# Mutations in an antibody Fv against a dinitrogenase iron-molybdenum cofactor biosynthesis protein

The antibody covered a stretch of β-strand on the target, along with neighboring loops rich in acidic residues and parts of the flanking helices. The target was a dinitrogenase iron-molybdenum cofactor biosynthesis protein from Bacillota, or possibly one domain of it.

Target sequence: MRIAVASEENKVSGHFGHCEGFTIYEVKDRDILGSVFLDNPGHKPGFLPKYLGEQNVDVIITGGMGEKAQALFSENNIKVVVGVQGNIEEAVKEYISGNLKSTGSVCNKHEHSGSCGNH

Starting Fv: VH: EVQLVESGGGLVQPGGSLRLSCAASGLTLSYYSMRWVRQAPGKGLEWVSLIFAIGTTRYADSVKGRFIISRHNSKNILYLQMNSLRAEDTAVYFCARAAGFSGQGVWGQGTAVTVSA VL: DIQLTQSPSFLSASVGDRVTITCRASQGIYRDLAWYQQKPGRAPKLLIYAASNLQSGVPSRFSGSGSGTVFTLTISSLQPEDFATYYCQQTKSLPWTFGQGTKLEIK

Backbone model:
């Protein structure tokens, strides 16, 4: 499967739409096979769910993503994991081991205001 | 046809400054991350700097604080401002664009910079 | 920084030969490696990305393999236009370091 991480430097970006790009990990049988870096195109952030779907992305990991964007990723068969911070490779390792859960939070801890979660 | 054409290289004394330009045709620079890669005479390739499509920048440690990458979107020109030049900055400088995912798939011809007393 | 070491640094071969160039990384980089060809006075040309994916327009006699720390570029039947210097580049993390190069000359 392919896991995209919204990336800034080697860290999970606080918002998928404003990241430097997406580090797309190829994973098989809980092993990382490799990654590629896909630039955030910088001109049409509303196209990101389709853009990543065309790259056969199965999962997106990010610090934050609004509910409308989450619905668009779902329409493109991409599972969304929000509320994640820290190193991008470690986030992927935690996901494939079953230790990373989407919190239902759409905010990251550095930018707190408004609603952060749902169940 | 996609082309990248560098210019602005030349001879400069240590401590001096020089601005390189990379004119793009057949592509819109602001849609891509753009890179500078250099090659010292008789040596290999060294990544220098990058500007992402969203405008953030990254630098090799050897040039941080001395070099500034930028672009002018309406002119479709990438720049590298090189300050406090040192003899070890002597190289051919290439501008390059990613090959969609990783690596550098489109390169300019290079412009030569010589830093010498 | 991730260091890449190519072997051999210099290779002499004849047209029609099978040629293999090795790149070794100082730490695991999964499949995150590119290969370039550079002729004198010219810009590098991307041959292979993600260890084994052939760049569009590159002849099928070029192939790449490997993962982790050891990678190979293979030319299955050397042509006259293949005499050049070859570089690997790791694409896992910044700075995207290059190998020192392998110069391939005609025997």
């Amino acid at each position: 499967m392919r896991i995209a991480v919204a990336s800034e430097e080697n860290k999970v970006s606080g918002h998928f739409g404003h990241c430097e790009g997406f580090t797309i990990y190829e994973v098989k049988d809980r092993d990382i096979l490799g990654s590629v870096f896909l630039d955030n195109p910088g001109h049409k952030p509303g196209f990101l769910p389709k853009y990543l779907g065309e790259q056969n992305v199965d999962v997106i990991i990010t610090g934050g993503m609004g509910e409308k964007a989450q619905a668009l990723f779902s329409e493109n068969n991409i599972k969304v994991v929000v509320g994640v911070q820290g190193n991008i490779e470690e986030a992927v390792k935690e996901y494939i081991s079953g230790n990373l859960k989407s919190t239902g939070s759409v905010c990251n801890k550095h930018e707190h205001s408004g609603s952060c979660g749902n169940h | 046809e996609v082309q990248l054409v560098e210019s602005g290289g030349g001879l400069v004394q240590p401590g001096g400054s020089l601005r390189l330009s990379c004119a793009a045709s057949g592509l819109t620079l602001s849609y891509y991350s753009m890179r500078w890669v250099r090659q010292a005479p008789g040596k290999g390739l060294e990544w220098v700097s990058l500007i992402f499509a969203i405008g953030t920048t990254r630098y090799a440690d050897s040039v941080k604080g001395r070099f500034i990458i930028s672009r002018h979107n309406s002119k479709n020109i990438l720049y590298l401002q090189m300050n406090s030049l040192r003899a070890e900055d002597t190289a051919v400088y290439f501008c390059a664009r990613a090959a969609g995912f990783s690596g550098q798939g489109v390169w300019g011809q290079g412009t030569a910079v010589t830093v010498s007393a | 920084d991730i260091q890449l070491t190519q072997s051999p640094s210099f290779l002499s071969a004849s047209v029609g030969d099978r040629v293999t160039i090795t790149c070794r990384a100082s730490q695991g980089i999964y499949r995150d490696l590119a290969w370039y060809q550079q002729k004198p006075g010219r810009a590098p040309k991307l041959l292979i990305y993600a260890a084994s994916n052939l760049q569009s327009g590159v002849p099928s006699r070029f192939s790449g393999s490997g993962s982790g720390t050891v990678f190979t570029l293979t030319i299955s039947s050397l042509q006259p236009e293949d005499f050049a210097t070859y570089y690997c580049q790791q694409t896992k993390s910044l700075p995207w370091t290059f190998g020192q190069g392998t110069k391939l000359e005609i025997k």

All structures were modeled, and every statement about binding is a prediction drawn from those models rather than a measurement. Residues are numbered sequentially along each chain, not by an antibody scheme. Each variant was built on, and compared with, the working design, the best found up to that point.

## Light-chain Y30Q

Light-chain Y30Q in CDR-L1 was computed to be neutral and was not kept. Tyrosine had rested against target I32, L33, G34 and E89, hydrogen-bonding to E89, whereas glutamine contacted only target S35. Elsewhere, heavy-chain S33 lost its hydrogen bonds to target D39, while heavy-chain R35 gained a salt bridge to D39 and heavy-chain Y31 a backbone hydrogen bond to target G42. These shifts may have offset one another.

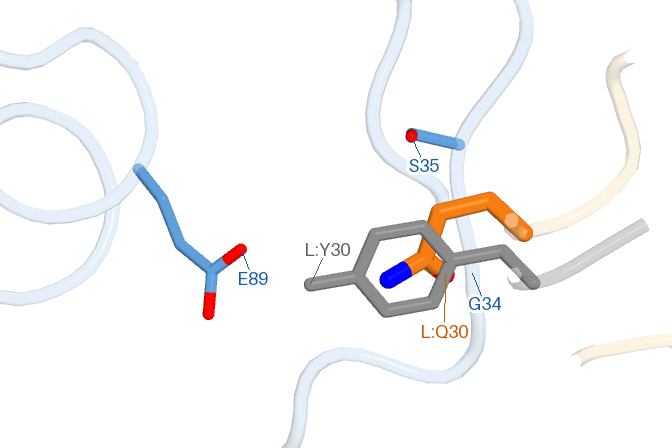
Light-chain Y30Q near target G34, S35 and E89, with the old binder overlaid on the new pose (old side chain gray, new orange, target residues blue). The close-ups each come from a single predicted structure, whose polar contacts are dashed; the discussion ignores those that don't recur across predictions.

## Heavy-chain S33K/F52R

Heavy-chain S33K/F52R produced a large predicted loss and was discarded. In CDR-H1, S33 had hydrogen-bonded to target D39 through both backbone and side chain, and in CDR-H2, F52 had lain against target E20 and F37. The variant could not be placed reliably on the target. Two long cations may have crowded this patch, although their effects were not separated.

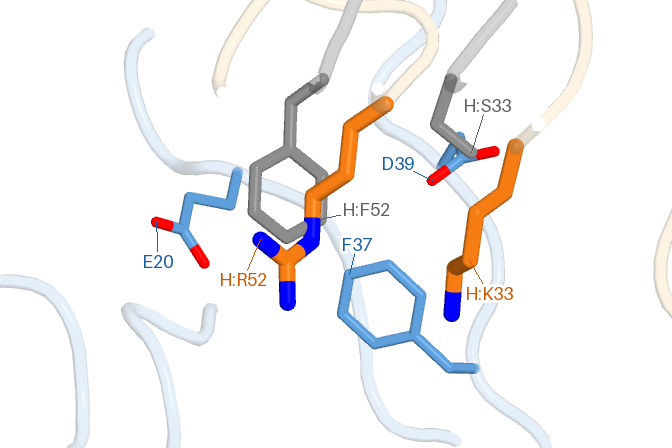
Heavy-chain S33K/F52R with target E20, F37 and D39.

## Heavy-chain S33E

Heavy-chain S33E was computed to be strongly unfavorable, so serine stayed. No dependable binding geometry emerged. Glutamate replaced a small hydrogen-bond donor with a longer acid, which would plausibly both crowd and repel target D39.

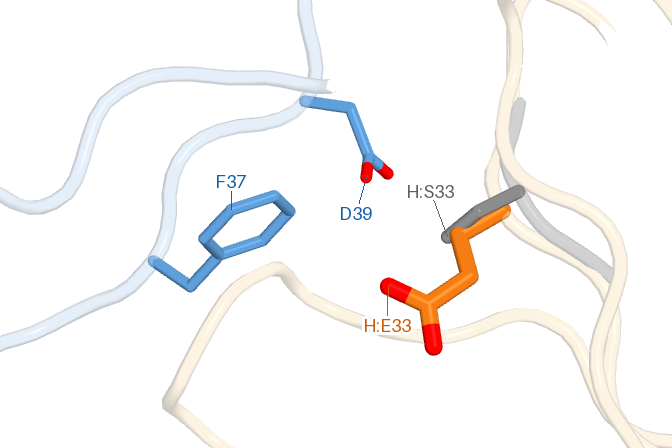
Heavy-chain S33E, overlaid on the earlier pose, beside target F37 and D39.

## Heavy-chain T56R / light-chain R31Y

Heavy-chain T56R with light-chain R31Y gave a predicted gain, and both entered the working design. Threonine had hydrogen-bonded to target E20, whereas arginine reached both E8 and E20 and formed salt bridges, complementing the acidic loops. Light-chain Y31 preserved the backbone hydrogen bond and packing with target L33, added contact with E26, G34 and S35, and hydrogen-bonded to E26. Either mutation, or both, could have supplied the gain.

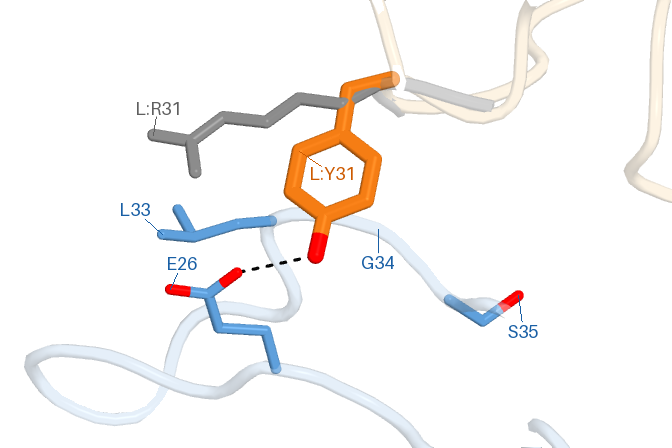
Light-chain R31Y with target E26, L33, G34 and S35.

## Light-chain P95L

Light-chain P95L in CDR-L3 was computed to be favorable and was carried forward. Neither residue touched the target consistently. Among several shifts elsewhere, heavy-chain F101 exchanged contact with target Q55 for R2 and I24, and heavy-chain A53 moved from target P41 to D39. Removing proline may have let the loops settle differently, but the contacts offered no direct explanation.

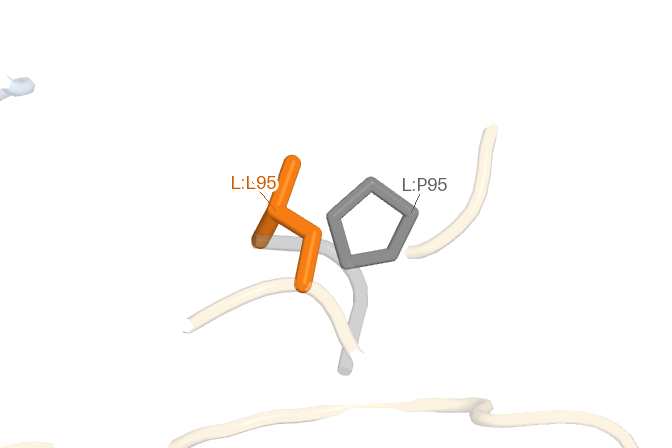
Light-chain P95L, with no target residue near enough to draw.

## Heavy-chain Y31F/R56K

Heavy-chain Y31F/R56K left predicted binding about the same and was not adopted. Phenylalanine, like tyrosine, only grazed target D39, P41 and H43, suggesting that the hydroxyl contributed little. Lysine retained the packing and salt bridge with target E8 but lost both with E20. In this pairing, either cation appeared adequate beside the acidic loops.

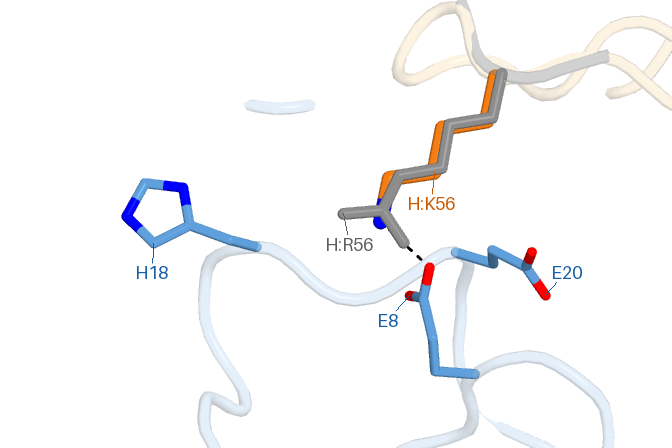
Heavy-chain R56K with target E8, H18 and E20.

## Light-chain L94N

The prediction for light-chain L94N was essentially unchanged, and leucine remained. Both side chains leaned on target F37. Their similar size may have mattered more to this contact than their different polarity.

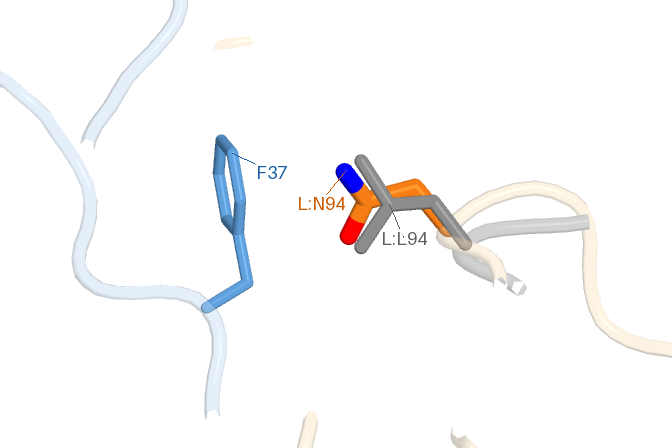
Light-chain L94N beside target F37.

## Light-chain D32N

A predicted gain followed light-chain D32N, which joined the working design. Asparagine kept the hydrogen bond to the backbone of target S35 but gave up aspartate's contact with G34. Light-chain Y30 regained contact with G34, light-chain Y31 recovered its hydrogen bond to target E26, and heavy-chain F101 also reached E26. Removing a negative charge while preserving shape probably suited this acidic surface.

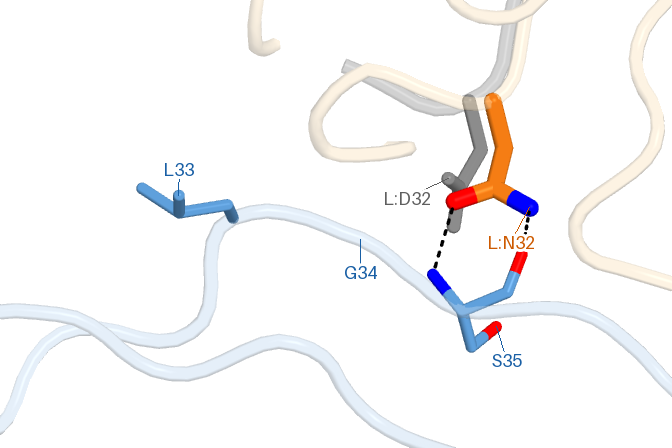
Light-chain D32N with target L33, G34 and S35.

## Light-chain Y30L

Light-chain Y30L was computed to be unfavorable and was dropped. Leucine still met target I32 and G34, but lost tyrosine's contacts with L33 and E89, including the hydrogen bond. Glutamine had also lost these without a predicted penalty, so the E89 bond did not seem indispensable. The earlier background, or the rearrangements that accompanied glutamine, may account for the difference.

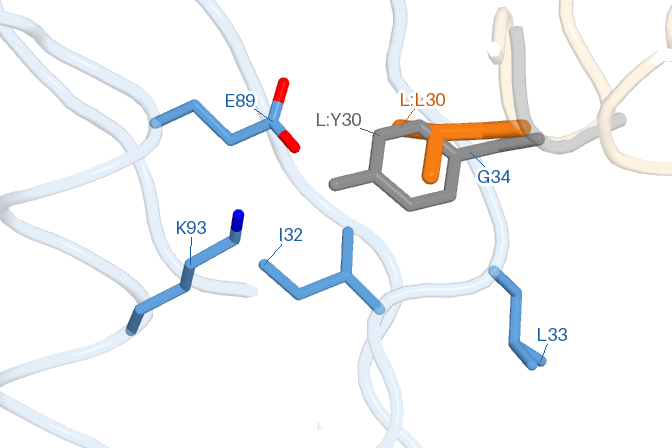
Light-chain Y30L with target I32, L33, G34, E89 and K93.

## Heavy-chain R58T / light-chain Y31D

Combining heavy-chain R58T with light-chain Y31D brought a predicted loss, and neither was retained. Threonine made no lasting contact where arginine had formed salt bridges with target E9 and E20. Aspartate held on to target L33, including the backbone hydrogen bond, but lost tyrosine's interactions with E26, G34 and S35. Both mutations removed contacts and made the binder more negative, so either could have been responsible.

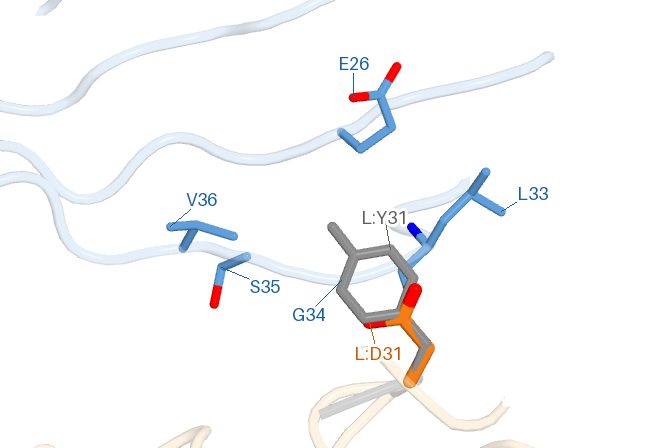
Light-chain Y31D with target E26, L33, G34, S35 and V36.

## Heavy-chain S33R/G100F

Heavy-chain S33R/G100F was computed to be highly unfavorable and was set aside. Arginine kept the backbone hydrogen bond to target D39 and touched F37, but lost serine's side-chain hydrogen bond and formed no salt bridge in its place. In CDR-H3, glycine had brushed target V36, while phenylalanine found no stable partner on the target. Added bulk at either site may have been costly.

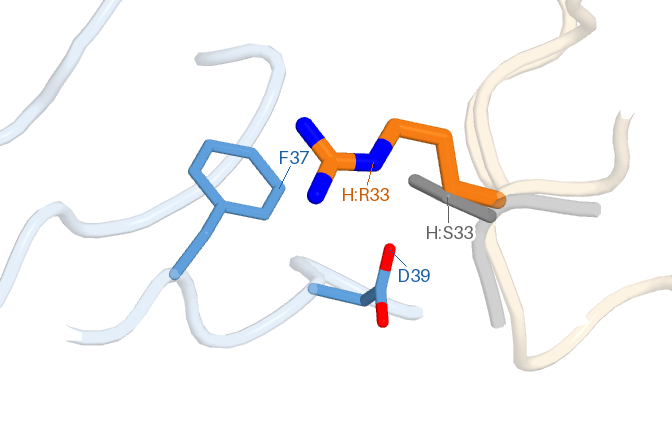
Heavy-chain S33R with target F37 and D39.

## Heavy-chain S33D

Heavy-chain S33D caused a large predicted loss, leaving the working design intact. Modeling yielded no trustworthy pose. As with glutamate, a carboxylate replaced the hydroxyl that had bonded to target D39. Shortening the acid did not rescue it, consistent with a preference for a small, uncharged donor.

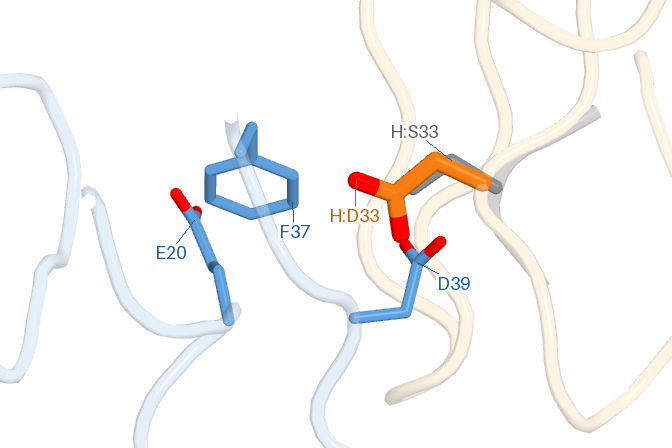
Heavy-chain S33D, overlaid on the earlier pose, near target E20, F37 and D39.

## Light-chain N32Y

Light-chain N32Y was computed to be markedly unfavorable, and asparagine was kept. Its amide had hydrogen-bonded to the backbone of target S35, whereas the variant's placement was uncertain. A position so close to the target strand probably lacked room for an aromatic ring.

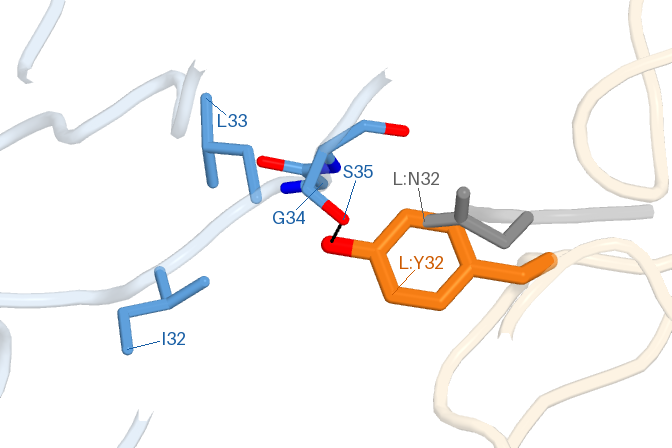
Light-chain N32Y with target I32, L33, G34 and S35.

## Heavy-chain A53D

For heavy-chain A53D the predicted loss was large, and the variant was rejected. Alanine had made only glancing contact with target D39, N40 and P41, and no reliable complex was obtained with aspartate. Extra volume and a negative charge beside D39 were plausible causes.

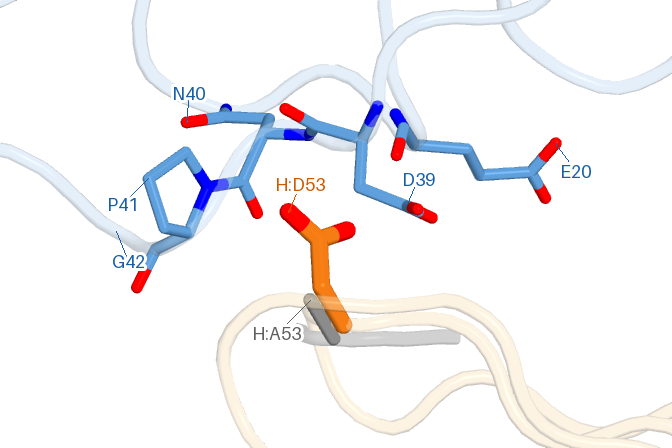
Heavy-chain A53D, overlaid on the earlier pose, near target E20, D39, N40, P41 and G42.

## Heavy-chain Y31D

Heavy-chain Y31D made no appreciable difference to predicted binding and was not carried forward. Tyrosine had rested on target P41, while aspartate only skimmed D39 and P41. Together with the earlier phenylalanine variant, this suggested a peripheral position where even an acid could avoid close approach to D39.

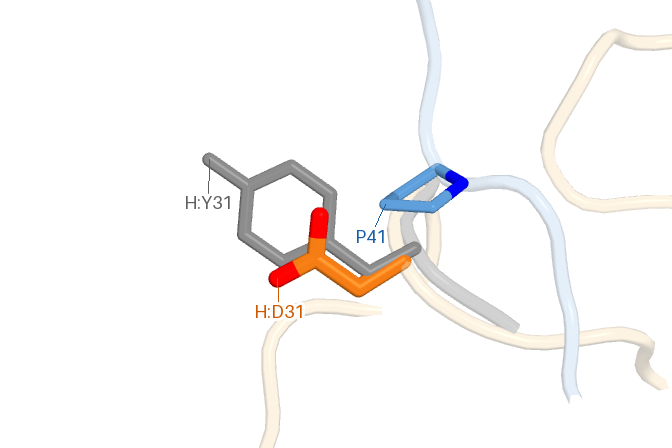
Heavy-chain Y31D beside target P41.

## Heavy-chain T56R with light-chain R31Y/D32N/P95L

The best design overall combined heavy-chain T56R with light-chain R31Y/D32N/P95L. It showed a large predicted gain over the starting Fv, and its interface was modeled with confidence.

Final Fv: VH: EVQLVESGGGLVQPGGSLRLSCAASGLTLSYYSMRWVRQAPGKGLEWVSLIFAIGRTRYADSVKGRFIISRHNSKNILYLQMNSLRAEDTAVYFCARAAGFSGQGVWGQGTAVTVSA VL: DIQLTQSPSFLSASVGDRVTITCRASQGIYYNLAWYQQKPGRAPKLLIYAASNLQSGVPSRFSGSGSGTVFTLTISSLQPEDFATYYCQQTKSLLWTFGQGTKLEIK

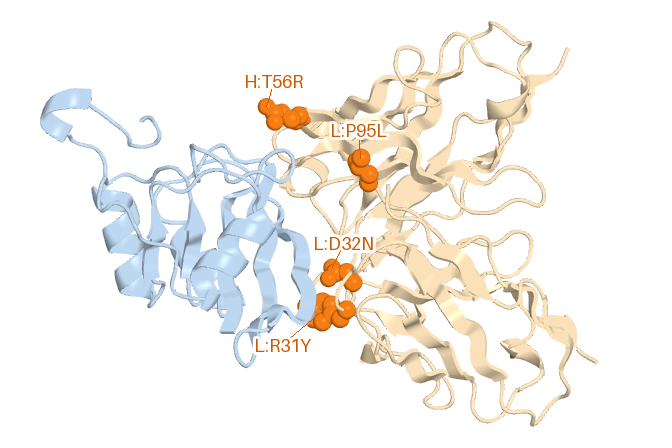
The whole final complex, with the target pale blue, the binder pale orange and side chains that differ from the start as orange spheres.

The predictions favored a binder that met the target's acidic loops with positive charge and its strands with aromatic and neutral polar groups. Cations at heavy-chain 56 and 58 faced target E8, E9 and E20, and light-chain K92 paired with target E89. Tyrosines at light-chain 30 and 31 covered target I32 to S35 and hydrogen-bonded to E89 and E26, respectively. Heavy-chain F52, I54 and F101 supplied further packing, although none was mutated alone.

Small, uncharged residues were preferred at three sites: serine at heavy-chain 33 and alanine at heavy-chain 53, both beside target D39, and asparagine at light-chain 32 against the backbone of target S35. Leucine was favored over proline at light-chain 95, apparently indirectly, while heavy-chain 31 and light-chain 94 tolerated the substitutions tried. The predictions argued most clearly against acids at heavy-chain 33 or 53 and a bulky ring at light-chain 32. Long cations at heavy-chain 33 also fared poorly, though they were tested only alongside other mutations.